# Varying a nanobody against a SnoaL-like protein

The target is a SnoaL-like domain-containing protein from Actinomycetota.

Target sequence: MTEYNTPEMHQIEMLLYKYCDYVDRIATEELHDLFSEDAVIDYGFNRIFSGREAIVNLLSSRLCLYSATSHHLSNVQITNLTTNTAECSSYIYAWHQLENGSTAEVWGRYFDQVVKENTSWKISKRTIRAAGSRGFTTPDNLPSAFEPIVRNQG

Starting nanobody, numbered sequentially along its chain: QVQLVESGGGSVQAGGSLRLSCAASGSTSSIIAMAWFRQAPGKGREGVAVIGFGAAAADAVKGRFTISQDNAKNTLYLQMNSLKPEDTAMYYCAASTELYLLWDLFDPEAYDYWGQGTQVTVSS

Here is the predicted structure of the unmutated complex.
């Protein structure tokens, strides 16, 4: 029988919510705590970042661009939960504001692998895809500003 | 169009300081980020510091180099303290006017305007 609302599931959900809080506050030291040392983020279109330091540096450099951000994560599903590992999916809405007042936003999905290290859950892999975005430039060599989620026909 | 002109480079002994400036002209109101990059002989361009609303420095120069702008955002600065021989490079000012979702701001591909560069040489 699969148990619901276990302590491990709660801890994993809190990990995902902490990411949103820390990026919106640009809490760089706290962001280190959320990723395993060899973590990988796949931002789509072959933009892959490896290693905790590279990931935190990317996030902090990117986030300093904006005068405000608001990340909202929901619809968490946790699967393949073991003592030390799990897979998660979630929905993310992220709103961004530039200093001049213009805004940009993305409606996306996170597909995560998480691992338990030293009593704490960490993100070991995150794949990011979008259903859509607004306010971001589409690079000339790409079909969209953000690699889309694959919509299956079944 | 944006034009960027660097100045302030030169030769200095290890442990010394330099301040680089970058004058931006043209459509400067469309700039959303600026950065300093450097290139040593035989190496690629490496990001040094970036500035948008806030600022960040690369690990190799953190605590030693500080990026800043004037209030009108027409002049970008790089204050370089505690200089080391490995800081010897051509230093470039860069600006971005396009908002890409997933560009790393320390990546040269994030920037569509570049200056001609100013040489910094640090003697041991």
């Amino acid at each position: 029988m699969t148990e619901y609302n276990t302590p491990e599931m709660h801890q994993i959900e809190m990990l995902l919510y902490k990411y949103c809080d820390y990026v919106d506050r640009i809490a760089t030291e706290e962001l280190h705590d959320l990723f395993s040392e060899d973590a990988v983020i796949d931002y789509g279109f072959n933009r892959i970042f490896s290693g905790r330091e590279a990931i935190v540096n990317l996030l902090s450099s990117r986030l300093c661009l904006y005068s405000a951000t608001s990340h909202h994560l929901s619809n968490v599903q946790i699967t393949n939960l073991t003592t030390n590992t799990a897979e998660c999916s979630s929905y993310i809405y992220a709103w961004h504001q530039l200093e001049n007042g213009s805004t940009a936003e993305v409606w996306g999905r996170y597909f995560d692998q998480v691992v338990k290290e030293n009593t704490s859950w960490k993100i070991s892999k995150r794949t990011i895809r979008a259903a859509g975005s607004r306010g971001f430039t589409t690079p000339d060599n790409l079909p969209s500003a953000f690699e889309p989620i694959v919509r299956n026909q079944g | 169009q944006v034009q960027l002109v660097e100045s302030g480079g030169g030769s200095v002994q290890a442990g010394g300081s330099l301040r680089l400036s970058c004058a931006a002209s043209g459509s400067t109101s469309s700039i959303i980020a600026m950065a300093w990059f450097r290139q040593a002989p035989g190496k690629g361009r490496e990001g040094v510091a970036v500035i948008g609303f806030g600022a960040a420095a690369a690990d190799a120069v953190k605590g030693r180099f500080t990026i800043s702008q004037d209030n009108a955002k027409n002049t970008l600065y790089l204050q370089m303290n505690s200089l080391k021989p490995e800081d010897t490079a051509m230093y470039y000012c860069a600006a971005s006017t396009e908002l890409y979702l997933l560009w790393d701001l320390f990546d040269p591909e994030a920037y569509d305007y570049w200056g001609q560069g100013t040489q910094v040489t640090v003697s041991s």

All structures and binding effects described here are computed, and none is measured.

## F53L/L99A

Is the F53L/L99A variant predicted to bind more tightly than the starting design? No, far less tightly, so the start remains the running best.

In the starting binder, Phe53 of CDR2 rests against target Tyr66, Ser67 and Glu99, while Leu99 of CDR3 sits among target Tyr66, Leu98 and Phe136. The variant cannot be placed reliably on the target, so its contacts are unknown. Both changes shrink a hydrophobic side chain, which may leave too little surface to bury.

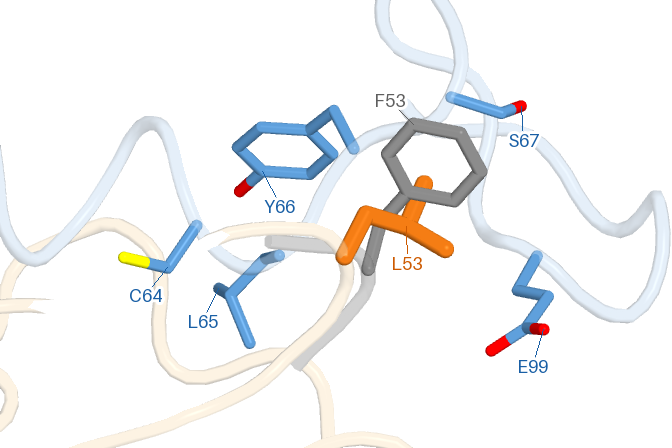
F53L is shown with the old side chain in gray, the new one in orange, and target Cys64, Leu65, Tyr66, Ser67 and Glu99 in blue. Only one of the repeated predictions is pictured each time, with dashes for its possible hydrogen bonds; only those that persist from model to model count as bonds in the text.

## F53K/L99P/L102F

True or false: F53K/L99P/L102F would cost the binder some of its predicted binding. True, binding is lost.

Binder Lys53 gives up a backbone hydrogen bond to target Leu65. Binder Pro99, which has no backbone NH to donate, loses part of the hydrogen bonding to target Thr137 and no longer reaches target Tyr66. Binder Phe102 fits against target Tyr43, Arg62, Ile128 and Phe146, where leucine made only glancing contact, but this apparently cannot offset the losses.

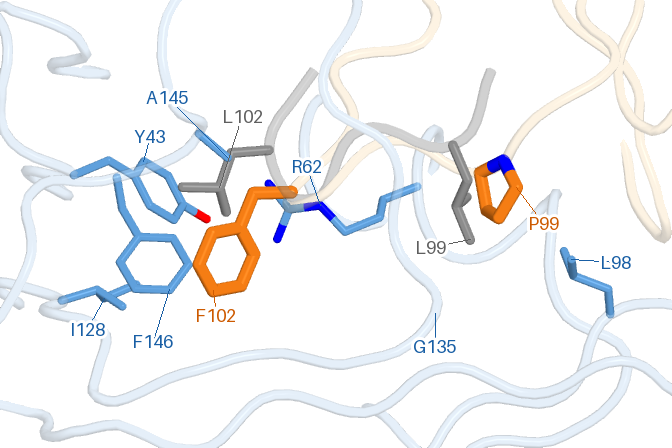
L102F and L99P are shown with target residues including Tyr43, Arg62, Leu98, Ile128 and Phe146.

## L99H/Y100D/L101D

Assuming the L99H/Y100D/L101D variant were built, would it beat the running best at binding the target? Probably not; it is predicted to fall far short.

Binder His99 loses leucine's hydrophobic contacts, and Asp100 keeps target Pro139 but lets go of Thr137. Binder Asp101 gains a salt bridge to target Arg62 and a hydrogen bond to Tyr66, while losing Phe146. The new polar bonds probably do not repay the cost of putting charged and polar groups against a largely oily surface.

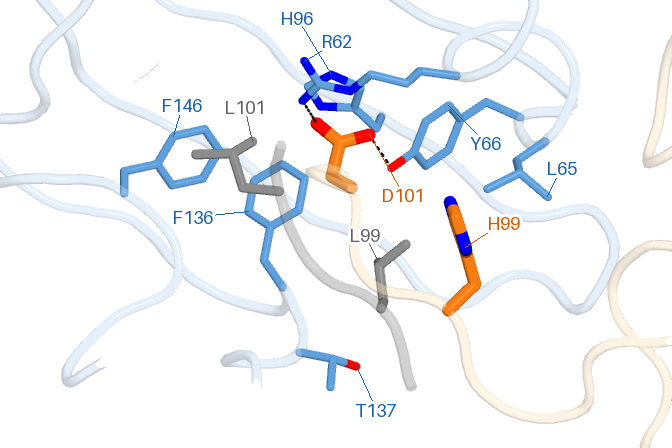
L101D and L99H are shown with target residues including Arg62, Tyr66, Phe136, Thr137 and Phe146.

## L102S

Does the L102S variant bind more tightly than the running best in the predictions? No, about as tightly, and the change is not kept.

Binder Leu102 only grazes target Tyr43, Arg47 and Arg62. Serine settles against Tyr43 and hydrogen-bonds to Arg47. A loosely held leucine seems to contribute little that a small polar residue cannot replace.

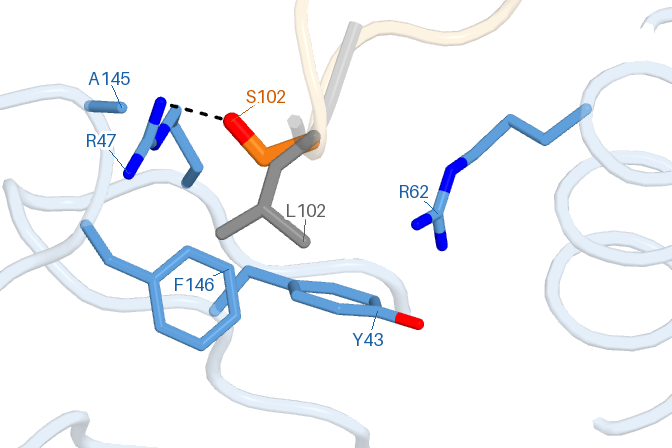
L102S is shown with target Tyr43, Arg47, Arg62, Ala145 and Phe146.

## L99I/Y100H

True or false: L99I/Y100H would weaken predicted binding. True, it weakens.

Binder Ile99 still meets target Tyr66, Leu98 and Phe136, but retains only part of the hydrogen bonding to Thr137. Binder His100 touches target Thr137 without reaching Pro139 as tyrosine does. Isoleucine branches closer to the backbone than leucine and may shift the loop, although the smaller ring at 100 could equally be responsible.

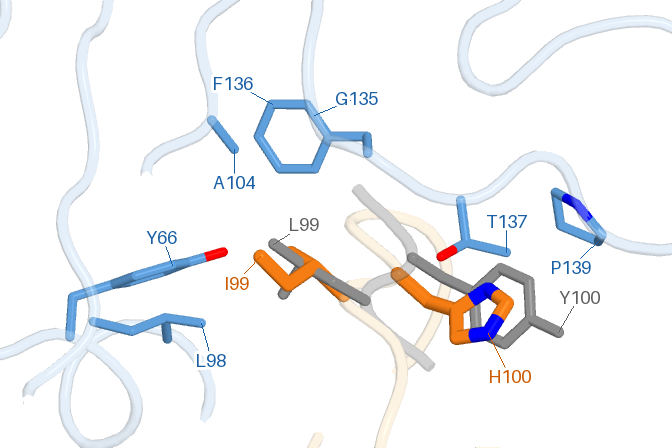
L99I and Y100H are shown with target residues including Tyr66, Leu98, Phe136, Thr137 and Pro139.

## L99R/L102V/D104N

If the L99R/L102V/D104N variant were made, would it outdo the running best? Probably not; its computed binding is far weaker.

Binder Arg99 finds hydrogen bonds to target Ser102 and the Gly135 backbone, but leaves the rings of Tyr66 and Phe136. Binder Val102 lies against target Tyr43 and Arg47, and binder Asn104 trades contact with target Phe49 for a hydrogen bond to Ser61. Binder Phe53 also loses its backbone bond to target Leu65. Added hydrogen bonds again look like poor compensation for lost packing against aromatic rings.

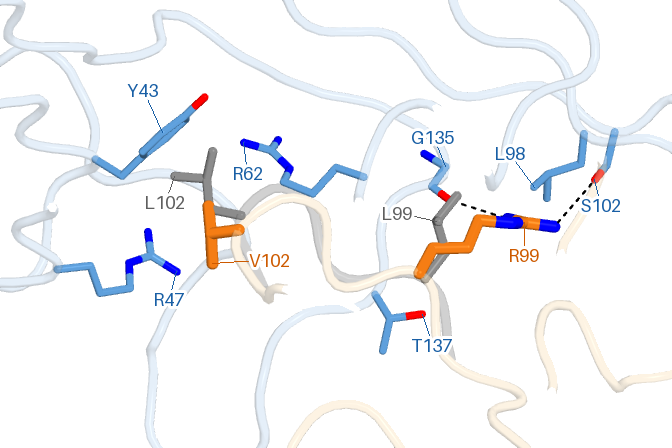
L99R and L102V are shown with target residues including Tyr43, Arg47, Leu98, Ser102 and Gly135.

## F53H/E98K/L102F

Is the F53H/E98K/L102F variant expected to bind more tightly than the running best? Yes, more tightly, and it becomes the new running best.

Binder His53 preserves the backbone bonds to target Cys64 and Leu65 and still lays a ring against Tyr66 and Ser67. Binder Lys98 loses glutamate's hydrogen bond to target Thr137. Binder Phe102 reaches target Tyr43, Ile128 and Ala130, and its backbone bonds to Arg62. Next door, binder Leu101 gains contact with target Val106.

Fuller hydrophobic packing is a plausible reason, though no change is isolated. L102F also appears in F53K/L99P/L102F, so its companions evidently matter: here Leu99 is intact and position 53 keeps a ring.

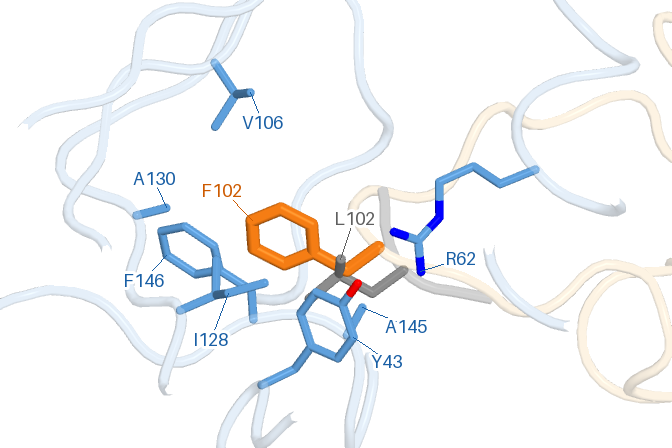
L102F is shown with target residues including Tyr43, Arg62, Val106, Ile128 and Ala130.

## D59F/Y100K/D107Q

True or false: D59F/Y100K/D107Q would cost the binder some of its modelled binding. True, and the loss is large.

In the running best, binder Asp59 hydrogen-bonds to target Asn57 while lying near the like-charged Glu53. Binder Tyr100 leans on target Thr137, and binder Asp107 has no lasting contact. No dependable arrangement emerges for the variant, so contacts cannot explain the loss. All three changes make the binder's net charge more positive, but whether that matters is unclear.

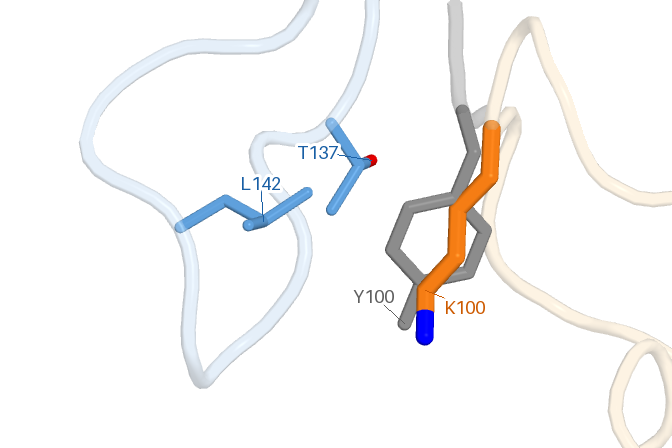
Y100K is shown with target Thr137 and Leu142.

## Y100F/D104I

Assuming the Y100F/D104I variant were built, would it bind better than the running best? Probably not; it is expected to fall short.

Binder Phe100 keeps target Thr137 and adds Pro139. Binder Ile104, however, comes away from the target, whereas aspartate lies against target Phe49 and Leu58 and hydrogen-bonds to Ser61. The bond from binder Asp59 to target Asn57 disappears too. The contacts point to position 104 as the likelier cause, suggesting that hydrophobic neighbors do not always call for a hydrophobic side chain.

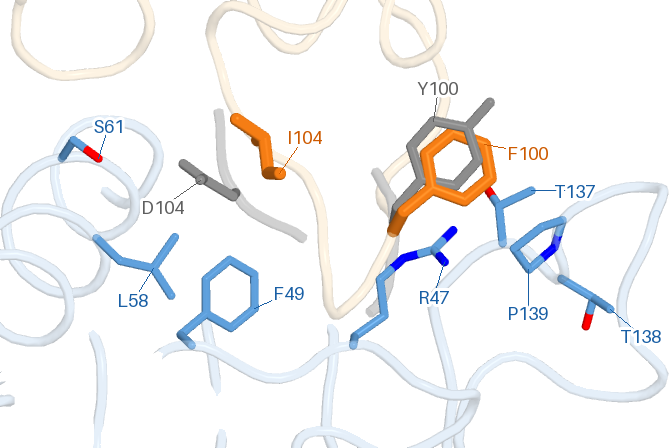
Y100F and D104I are shown with target residues including Phe49, Leu58, Ser61, Thr137 and Pro139.

## A57Y/S96A

Is the A57Y/S96A variant predicted to hold the target more tightly than the running best does? Yes, more tightly, and both changes are carried forward.

Neither binder position touches the target consistently, before or after. Elsewhere, binder Ala56 gains contact with target Cys64, and binder Val50 loses contact with target Ser61. These small shifts do not clearly explain the gain, which may come indirectly from the shapes of CDR2 and CDR3.

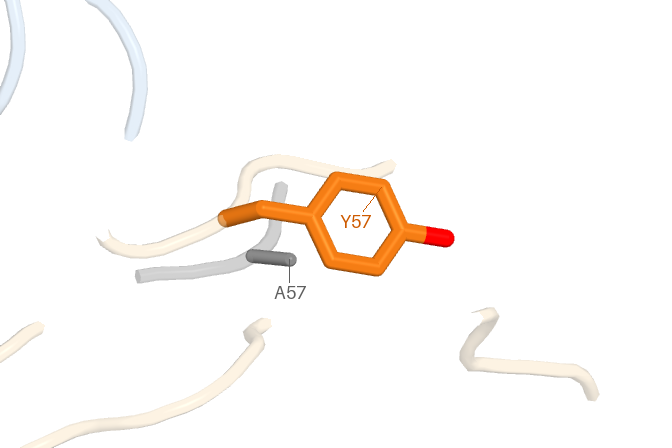
A57Y is shown with no target residue near enough to be drawn.

## L105G

True or false: L105G would take away some of the predicted binding. False; the binder gains binding, and this variant becomes the running best.

Binder Leu105 presses against target Ser61, Arg62 and Leu65 in a helix. Glycine gives up that packing but keeps the backbone hydrogen bond to Ser61, and binder Lys98 loses contact with target Thr137. The gain belongs to this lone change, yet the contacts do not account for it. Glycine may relieve crowding or let CDR3 adopt a less strained turn.

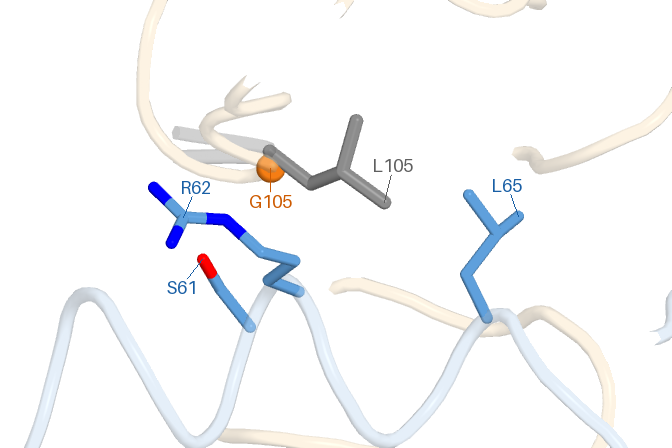
L105G is shown with target Ser61, Arg62 and Leu65.

## F102M

If the F102M variant were built, would it beat the running best? Probably not; their predicted binding is about even, so phenylalanine stays.

Binder Phe102 contacts target Tyr43 and Ile128, with a backbone bond to Arg62. Flexible methionine keeps Tyr43 and spreads across target Arg47, Phe49, Leu58 and the stretch from Pro143 to Phe146, with a backbone bond to Ser144 instead. Binder Asp104 meanwhile loses target Phe49. Touching more residues need not mean a better fit.

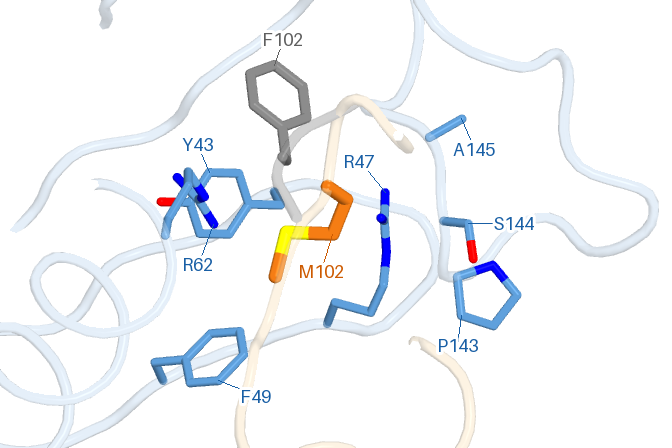
F102M is shown with target residues including Tyr43, Arg47, Phe49, Pro143 and Ser144.

## A56T/W103L/D104L

Does the A56T/W103L/D104L variant bind more tightly than the running best, as modelled? No, far less tightly.

Binder Thr56 gains a hydrogen bond to the backbone of target Ser60 but loses Cys64. Binder Trp103 lies against target Arg62 and Leu65, with a backbone bond to Arg62, whereas Leu103 meets target Arg47 instead. Binder Leu104 leaves target Phe49 and Leu58 and merely brushes Ser61 and Arg62. CDR3 seems to lose its seat on the helix, despite a new salt bridge from binder Asp107 to target Arg47.

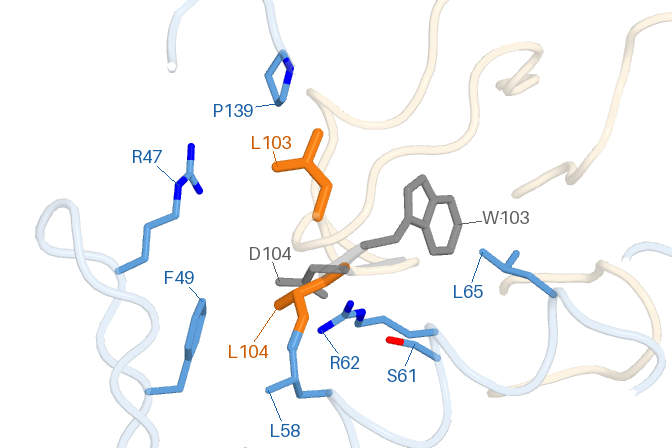
W103L and D104L are shown with target residues including Arg47, Phe49, Leu58, Arg62 and Leu65.

## G52I/G54M/F106Q

True or false: G52I/G54M/F106Q would reduce computed binding. True, by a wide margin.

Binder Ile52 makes closer contact with target Cys64 and Leu65 than glycine does. Binder Met54 also touches Cys64, but without glycine's backbone hydrogen bond to it. Binder Gln106 loses the ring's contacts with target Asn57 and Ser61, and binder Ala56 parts from target Ser60 and Ser61. Added bulk may push CDR2 off the helix, though the missing ring could also contribute.

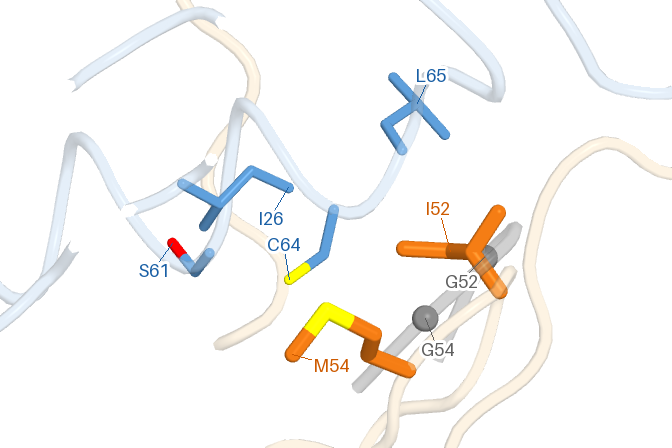
G52I and G54M are shown with target Ile26, Ser61, Cys64 and Leu65.

## D59E/F102Y/W103E

Assuming the D59E/F102Y/W103E variant were made, would it surpass the running best? Probably not; they are predicted to bind about equally, and the running best stands.

Binder Glu59 stays near target Glu53 and loses the hydrogen bond to Asn57. Binder Glu103 sheds tryptophan's packing but keeps the backbone bond to target Arg62. Binder Tyr102 adds packing with target Arg62 and Phe146, plus a backbone bond to Arg47. Gains and losses may cancel, or each change may matter little.

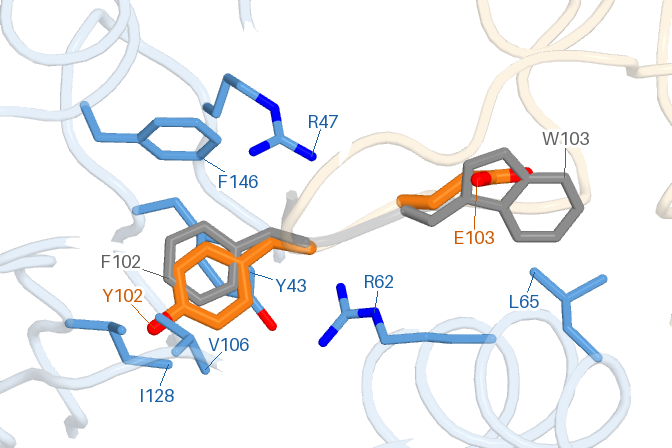
F102Y and W103E are shown with target residues including Tyr43, Arg47, Arg62, Ile128 and Phe146.

## What does this target want from a binder?

The best design overall carries F53H/A57Y/S96A/E98K/L102F/L105G. It is predicted to bind far better than the start, and its interface is modelled with confidence.

Final sequence: QVQLVESGGGSVQAGGSLRLSCAASGSTSSIIAMAWFRQAPGKGREGVAVIGHGAAYADAVKGRFTISQDNAKNTLYLQMNSLKPEDTAMYYCAAATKLYLFWDGFDPEAYDYWGQGTQVTVSS

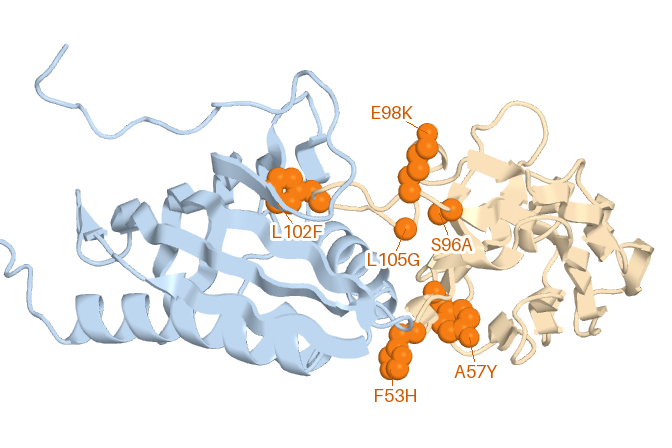
The final complex is shown with the target in pale blue, the binder in pale orange and the side chains that differ from the start as orange spheres.

The predictions favor a hydrophobic stretch in CDR3: Leu99 against target Tyr66, Leu98 and Phe136, Tyr100 against target Thr137, and Leu101 against target Val106 and Phe136. Binder position 102, beside target Tyr43, is more tolerant. Phenylalanine serves there, methionine matches it, and tyrosine appears in an equally good variant.

Along the target's helix, the predictions favor binder Asp104 beside target Phe49 and Leu58, glycine over leucine at 105, and Phe106 against target Asn57 and Ser61. At binder position 103, the backbone bond to target Arg62 may matter more than the tryptophan ring. In CDR2, they favor a ring at 53 flanked by glycines, preserving backbone bonds to target Cys64 and Leu65. Binder Tyr57 and Ala96 are favored as a pair, without steady contact of their own.

The predictions argue against replacing Leu99, putting charges at 99 to 101, placing branched hydrophobic residues at 104, or adding bulk at 52 and 54. Each of these warnings rests on variants with several changes, so the blame on any one position is an inference.